Nanobody edits against an ABCG4-like protein

Target, ATP-binding cassette sub-family G member 4-like from Dinoponera quadriceps (possibly one domain): MSCYVMQENVVQPNLTVIEAMTFAADLKLGKRKSRFEKCVIIDEILNTLRLSASRNTTSEKLSGGEKKRLMIALELVNNPPIIFLDEPTR

Starting nanobody: QVQLVESGGGLVQAGGSLRLSCAASGSIANILRMGWYRQAPGKQRELVAAILPSGTTMYADSVKGRFTISRDNAKNTVYLQMNSLKPGDTAVYYCNLRILEDLRVLDYWGQGTQVTVSS

In silico complex, binder last:
Amino acid sequence: MSCYVMQENVVQPNLTVIEAMTFAADLKLGKRKSRFEKCVIIDEILNTLRLSASRNTTSEKLSGGEKKRLMIALELVNNPPIIFLDEPTR
Amino acid sequence: QVQLVESGGGLVQAGGSLRLSCAASGSIANILRMGWYRQAPGKQRELVAAILPSGTTMYADSVKGRFTISRDNAKNTVYLQMNSLKPGDTAVYYCNLRILEDLRVLDYWGQGTQVTVSS
Repeated sequence: MSCYVMQENVVQPNLTVIEAMTFAADLKLGKRKSRFEKCVIIDEILNTLRLSASRNTTSEKLSGGEKKRLMIALELVNNPPIIFLDEPTR
Repeated sequence: QVQLVESGGGLVQAGGSLRLSCAASGSIANILRMGWYRQAPGKQRELVAAILPSGTTMYADSVKGRFTISRDNAKNTVYLQMNSLKPGDTAVYYCNLRILEDLRVLDYWGQGTQVTVSS
């Protein structure tokens, strides 16, 4: 199993919205951001995408619209240019 | 362009209070949050309080119960009420605005205002 397959499983069906966002923030923002600042970043994105009420809902139980917004939310945590360079691989 | 102007800093004795203000001007859309950071000499800038468009507030443990962030949406102004100040709160305080523009997060910063708490 390659690491790319594991990265595609970031939105695993058994993870809640907050668990998925926390994992993404830890992975993509590293240790340079404090835990408090990571929590603020997560909450600002969930608020903007109207996912705050679903924070404790597992990804598999989200509506289709909520799942789409979660995928966008996970991308917004990753605002550094380095991740965009990884995206162009085919 | 967005400009942030902080005011309200100064010298205060321990146990005292100050109220910081930050006025945002310019083209402002799709606010993710407004917040206050502080930086003491020789230390990294740290987030101390944030407020979301929903009105939700969040505080670092070091300031919970003593600091209150609030916002006047009509004026795009955020405030930080600082009570029970301690010498450890001495720092330059920076206003921060985070905006979502074209699926990019943009950060804007004020020039900072000095808060000095004497023992």

The site centres on a target helix running through Phe36 to Thr48. Binder Arg33 and Arg98 form salt bridges with its Glu44, while CDR3 reaches target Leu76 and Asn79. Numbering is sequential along each chain rather than by an antibody scheme.

All structures and outcomes are computed, not measured. Each step edits the parent, meaning the best binder so far, and is compared with it.

Step 1. Following p.Leu52Gln in CDR2 and p.Val105Ile in CDR3, the complex shows improved predicted binding. Position 52 trades packing against target Asp43 and Glu44 for hydrogen bonds to Asp43 and Asn47. Position 105 leaves target Asn79 for Ile45 and Leu76, plausible partners for a larger hydrophobic side chain. Their contributions cannot be separated, and both edits carry forward.

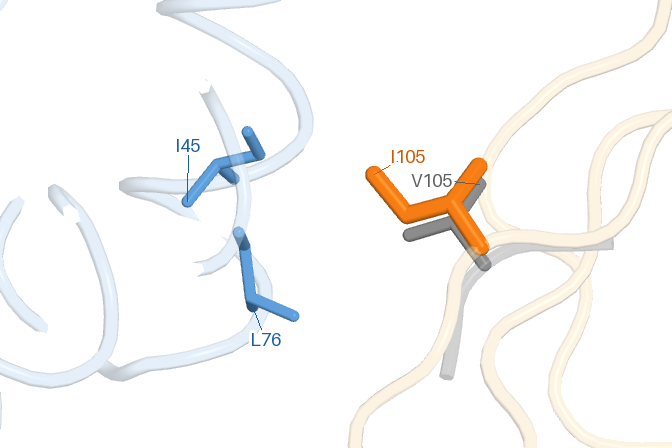
p.Val105Ile by target Ile45 and Leu76, with the old binder overlaid on the new pose (old side chain gray, new orange, target blue). Only one of the repeated predictions is pictured each time, with dashes for its possible hydrogen bonds; some don't hold up in repeat predictions, and the text doesn't count them.

Step 2. The p.Tyr59Trp variant's predicted affinity seems far lower than the parent's. This CDR2 tyrosine only grazes target Phe36, yet with tryptophan the binder cannot be placed reliably. So marginal a contact does not explain the loss.

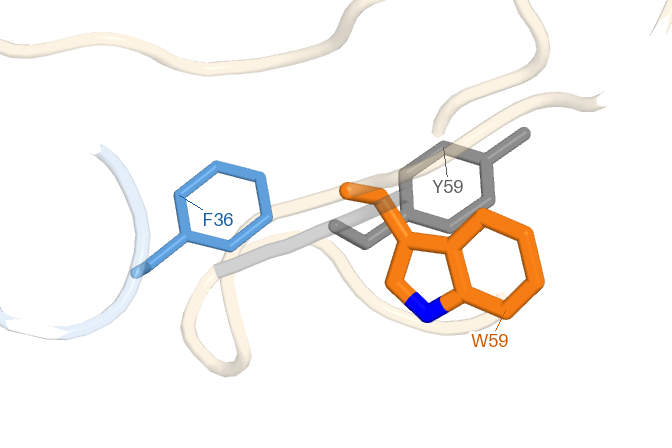
p.Tyr59Trp beside target Phe36.

Step 3. Incorporating p.Arg98Trp in CDR3 is expected to reduce affinity sharply. Arginine forms a salt bridge with target Glu44, whereas the variant has no dependable placement. A bulky, neutral ring probably suits this acidic spot poorly.

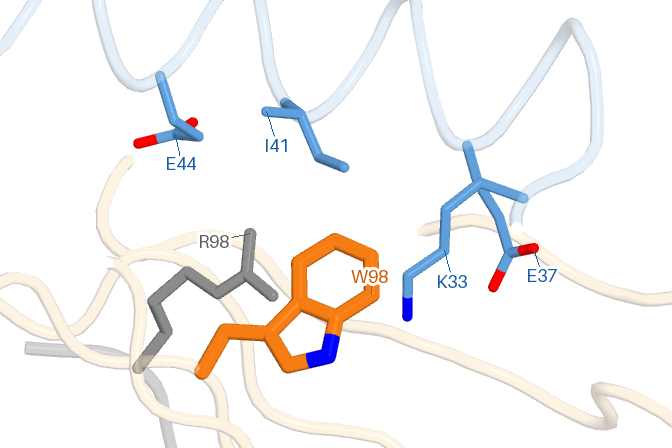
p.Arg98Trp with target Lys33, Glu37, Ile41 and Glu44.

Step 4. If p.Arg104Ala is engineered into CDR3, the target is predicted to find the binder a much looser partner. Arginine rests against target Ile82, presumably through its aliphatic stem. Alanine lacks that reach, which may be why the binding mode becomes uncertain.

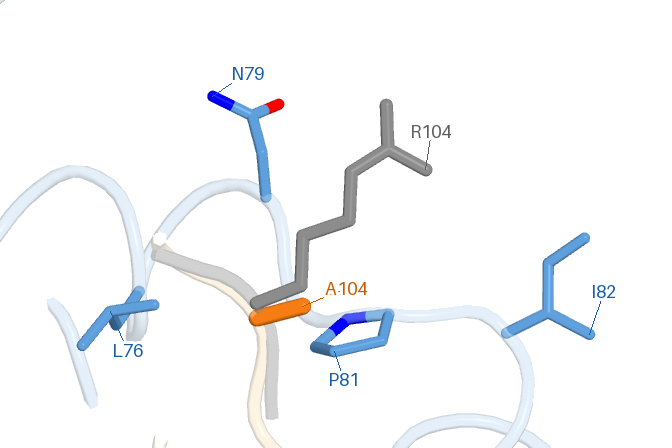
p.Arg104Ala near target Leu76, Asn79, Pro81 and Ile82.

Step 5. If the binder undergoes p.Asp107Glu in CDR3, the modelled complex forms more readily. Aspartate only brushes target Pro81 and Phe84; glutamate makes backbone hydrogen bonds with Ile82 and Phe84 on a target strand. Binder Trp109 also engages target Leu85 and Asp86, and binder Arg98 adds packing against target Glu44. Since the new bonds use the backbone, the side chain probably helps indirectly. The edit carries forward.

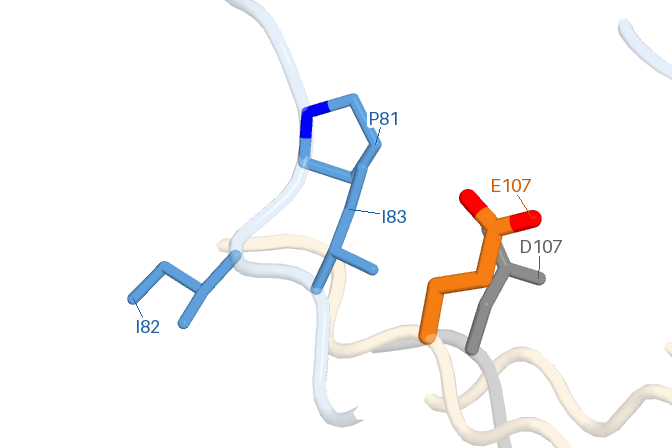
p.Asp107Glu alongside target Pro81, Ile82 and Ile83.

Step 6. With p.Arg98Lys and p.Glu107Gln, predicted binding likely ranks far below the parent's. In the parent, these positions bridge to target Glu44 and pair with the target strand, respectively. Although lysine keeps the charge and glutamine the size, no trustworthy arrangement emerges, and neither edit can be singled out.

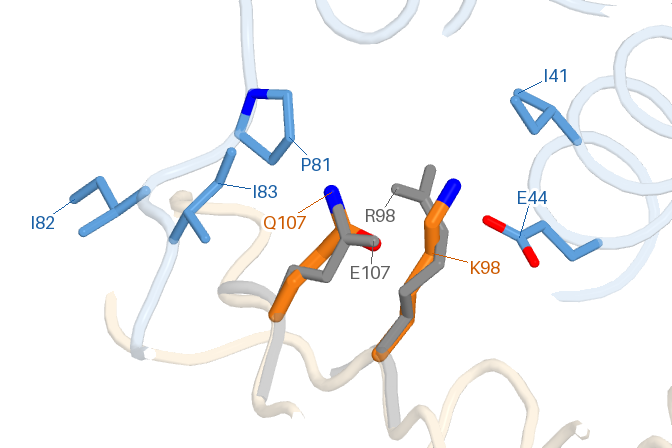
p.Arg98Lys and p.Glu107Gln overlaid on the parent's pose, near target Glu44 and Ile82.

Step 7. Following p.Ala50Ile in CDR2 and p.Leu103Ile in CDR3, the complex shows severely impaired predicted binding. Binder Ala50 lightly touches target Val40, and binder Leu103 skims target Ile72 and Leu76. The variant's position is unresolved; branching close to the backbone could be awkward at either site.

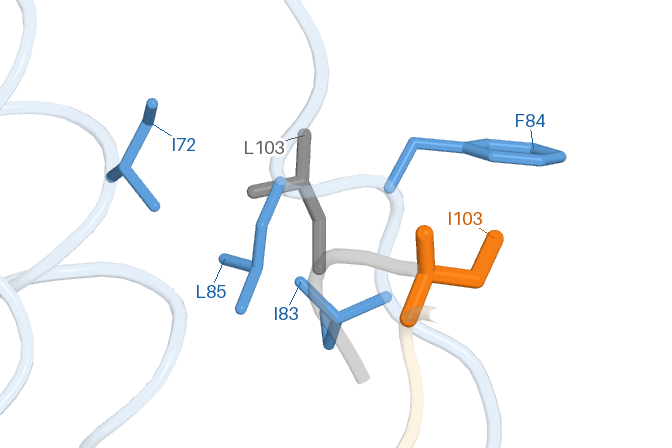
p.Leu103Ile near target Ile72, Ile83, Phe84 and Leu85.

Step 8. The p.Ala50Leu variant's computed affinity appears far lower than the parent's. Alanine's light contact with target Val40 gives way to an uncertain binding mode. This isolated edit, consistent with step 7, suggests little room for a larger side chain.

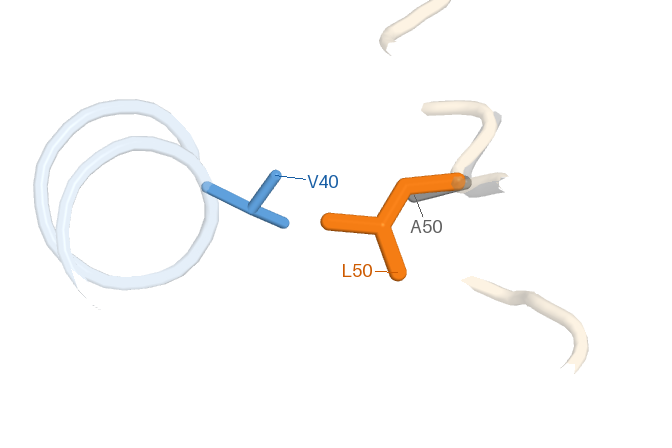
p.Ala50Leu overlaid on the parent's pose, beside target Val40.

Step 9. Incorporating p.Met58Phe in CDR2 and p.Glu107Trp is predicted to reduce affinity greatly. Flexible binder Met58 lies across target Phe36, Val40 and Asp43, while binder Glu107 follows the target strand. The variant cannot be docked convincingly, and either rigid ring might be responsible.

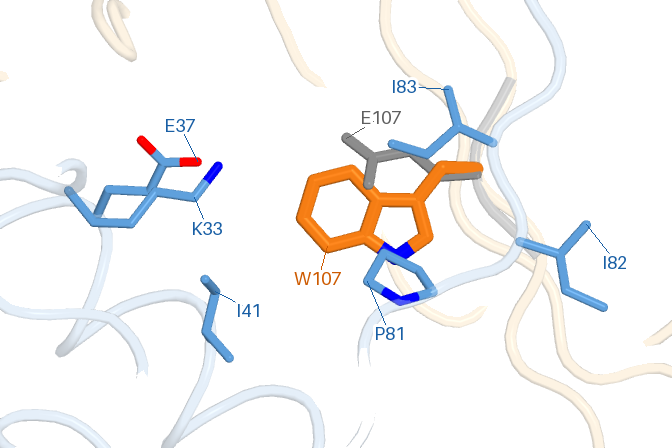
p.Glu107Trp overlaid on the parent's pose, near target Glu37, Ile41 and Pro81 to Ile83.

Step 10. With p.Ser54Asp engineered into CDR2, the target is expected to find the binder an essentially unchanged partner. Serine has no steady target contact, and aspartate merely grazes target Asn47, apparently too little to matter. The parent stays.

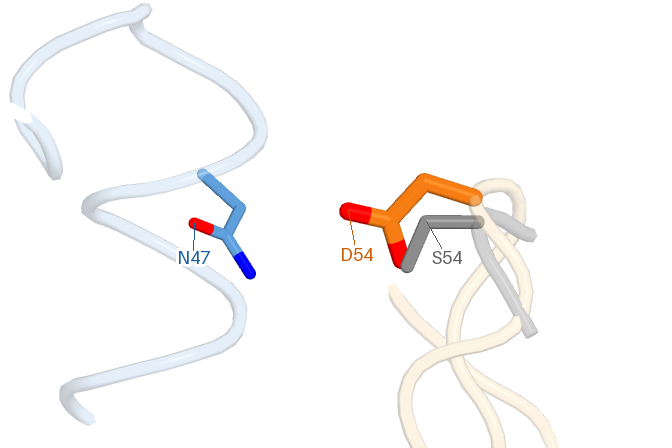
p.Ser54Asp beside target Asn47.

Step 11. If the binder undergoes p.Leu32Gln in CDR1 and p.Glu107Ala, the modelled complex forms far less readily. Glutamine keeps leucine's contact with target Glu44 and replaces packing on target Thr48 with a hydrogen bond. Ala107 loses the backbone bonds to the target strand, and binder Ile105 loses its own to target Ile82. Binder Leu100 and Ile105 also leave target Leu76. A loosened CDR3 seems the likely cause, though either edit could contribute.

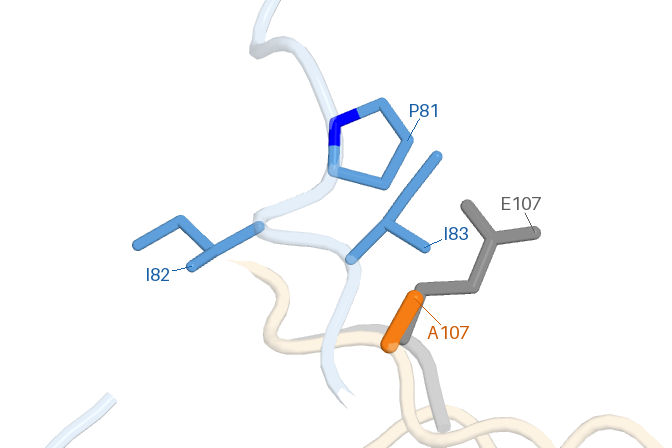
p.Glu107Ala alongside target Pro81, Ile82 and Ile83.

Step 12. With p.Leu103Ile and p.Arg104Phe, predicted binding likely ranks far below the parent's. Phenylalanine preserves arginine's contact with target Ile82, but Ile103 loses leucine's faint contacts with target Ile72 and Leu76. Binder Ile105 and Glu107 lose their backbone bonds to the strand, suggesting that one or both edits disturb the loop's shape.

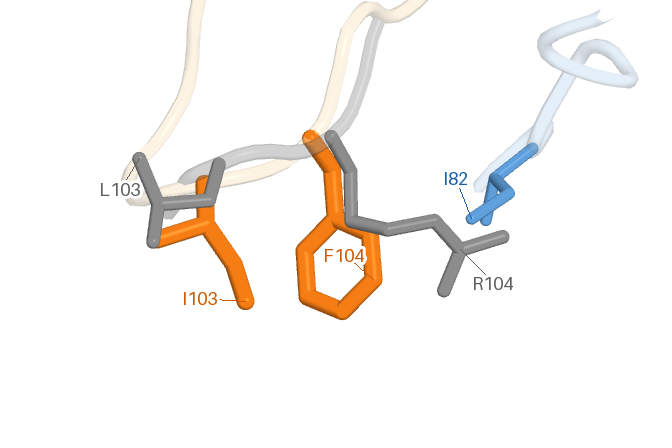
p.Arg104Phe and p.Leu103Ile by target Ile82, with the old binder overlaid on the new pose.

Step 13. Following p.Arg98Lys and p.Ile105Phe, the complex shows impaired predicted binding. Lysine retains the salt bridge to target Glu44. Phenylalanine keeps target Ile45 but exchanges Leu76, Pro81 and the Ile82 backbone bond for Asn79 and Ile83. The binder shifts, its Leu32 and Leu100 losing their packing. The ring may be too bulky, though its effect is not isolated.

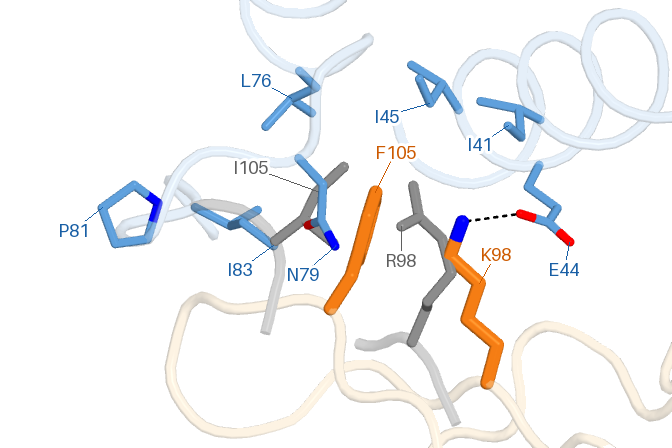
p.Ile105Phe and p.Arg98Lys near target Glu44, Ile45, Leu76, Asn79 and Ile83.

Step 14. With p.Arg33Lys in CDR1 and p.Tyr108Asn in CDR3, computed affinity seems far lower than the parent's. Lys33 still touches target Glu44 but loses the salt bridge. Asn108 gives up tyrosine's packing against target Phe84 and only brushes Leu85. Binder residues 104 to 106 lose contacts with target Ile82. A new salt bridge from binder Arg98 to target Glu37 apparently cannot compensate.

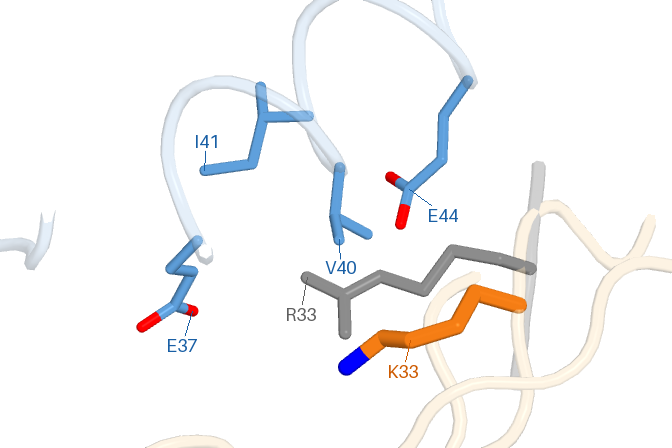
p.Arg33Lys near target Glu37, Val40, Ile41 and Glu44.

Step 15. Incorporating p.Ile105Leu and p.Glu107Asp is expected to reduce affinity. Both positions keep their backbone bonds, so strand pairing does not strictly require glutamate. However, Leu105 loses target Ile45, and binder Arg98 loses its packing against target Glu44. These losses may outweigh new contacts, including those of Asp107 with target Pro81 and Ile83.

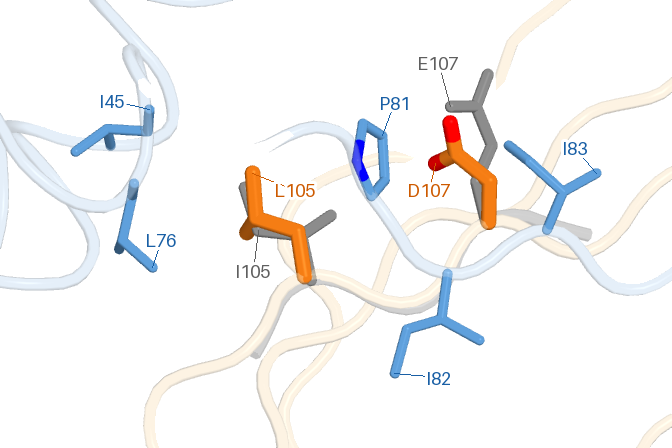
p.Glu107Asp and p.Ile105Leu near target Ile45, Leu76 and Pro81 to Ile83.

Step 16. If p.Gln52Leu and p.Ser54Asn are engineered into CDR2, the target is predicted to find the binder a tighter partner. Position 52 gives up its hydrogen bonds and again lies against target Asp43 and Glu44. Asn54, where serine had no steady contact, now touches and hydrogen-bonds to target Asn47. Binder Ala50 regains target Val40. The pair plausibly supplies both packing and polar bonding, and both edits carry forward.

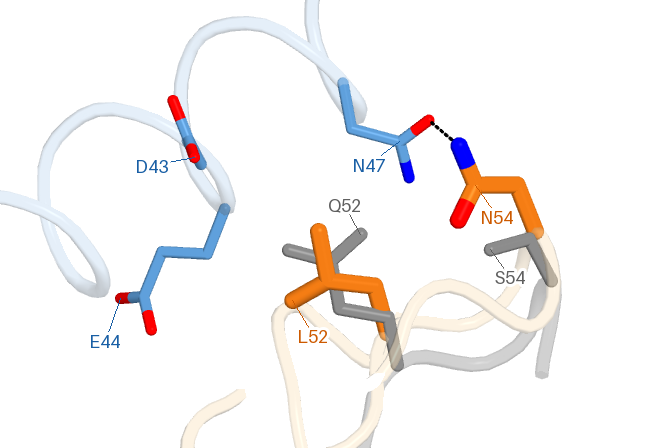
p.Gln52Leu and p.Ser54Asn by target Asp43, Glu44 and Asn47.

Step 17. If the binder undergoes p.Pro53Gly in CDR2 and p.Glu101Arg in CDR3, the modelled complex forms about as readily. Glycine drops proline's faint contact with target Asn47, and position 101 has no steady partner with either charge. Both seem peripheral, and the parent stays.

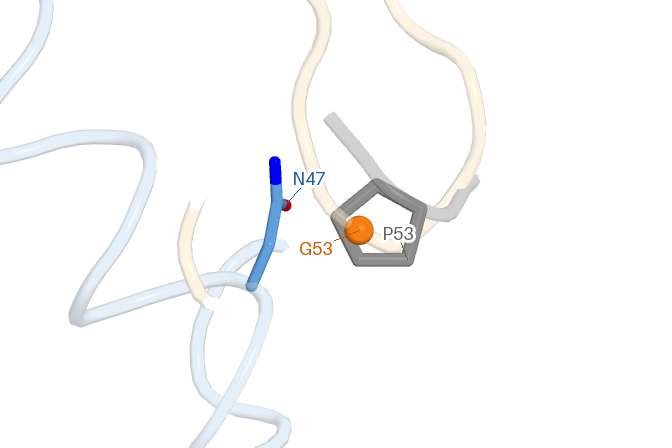
p.Pro53Gly beside target Asn47.

Step 18. With p.Leu32Met, predicted binding likely ranks alongside the parent's. Methionine keeps leucine's contacts with target Glu44 and Thr48 and adds Ile45. The extra contact brings no clear gain, so the edit is not kept.

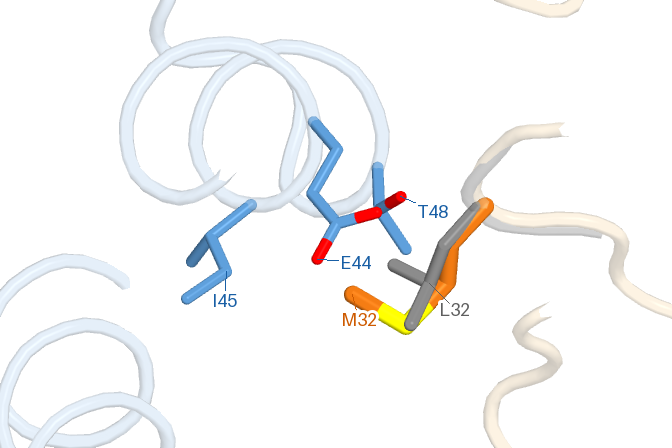
p.Leu32Met by target Glu44, Ile45 and Thr48.

The best design comes from step 16 and carries p.Ser54Asn, p.Val105Ile and p.Asp107Glu, with position 52 back to leucine. Its modelled interface is confident, and its predicted binding is far better than the starting design's.

Final nanobody: QVQLVESGGGLVQAGGSLRLSCAASGSIANILRMGWYRQAPGKQRELVAAILPNGTTMYADSVKGRFTISRDNAKNTVYLQMNSLKPGDTAVYYCNLRILEDLRILEYWGQGTQVTVSS

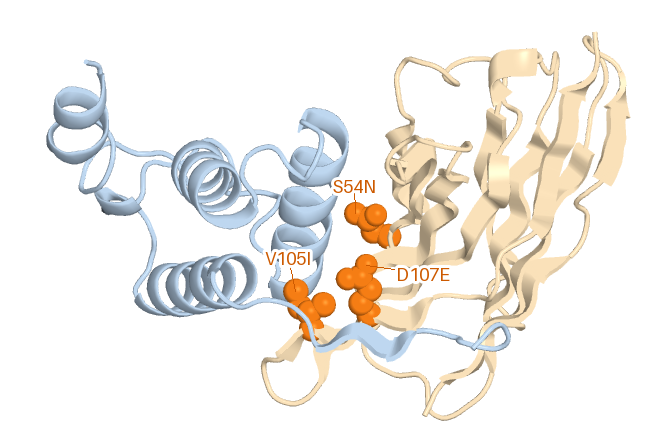
The whole final complex, with the target pale blue, the binder pale orange and side chains that differ from the start as orange spheres.

Along the target helix, the predictions favor binder Arg33 and Arg98 at target Glu44, leucine or methionine at binder position 32, and a small residue at 50 facing target Val40. They favor binder Leu52 together with Asn54, whose amide bonds to target Asn47. Binder Tyr37, Leu47, Met58 and Ala60 cover the helix around target Phe36, Glu37 and Val40, though none is tested alone.

Along the target strand, they favor backbone pairing by binder Ile105, Glu107 and Trp109. Binder Ile105 also fits against target Ile45, Leu76 and Pro81, binder Arg104 against target Ile82, and binder Tyr108 against target Phe84.

The edits to avoid, on these predictions, are leucine at binder position 50, tryptophan at 59 or 98, alanine at 104, and combinations that break the strand pairing. Even conservative swaps at 33, 98, 103, 105 and 107 deserve caution, although the evidence against them comes from paired edits.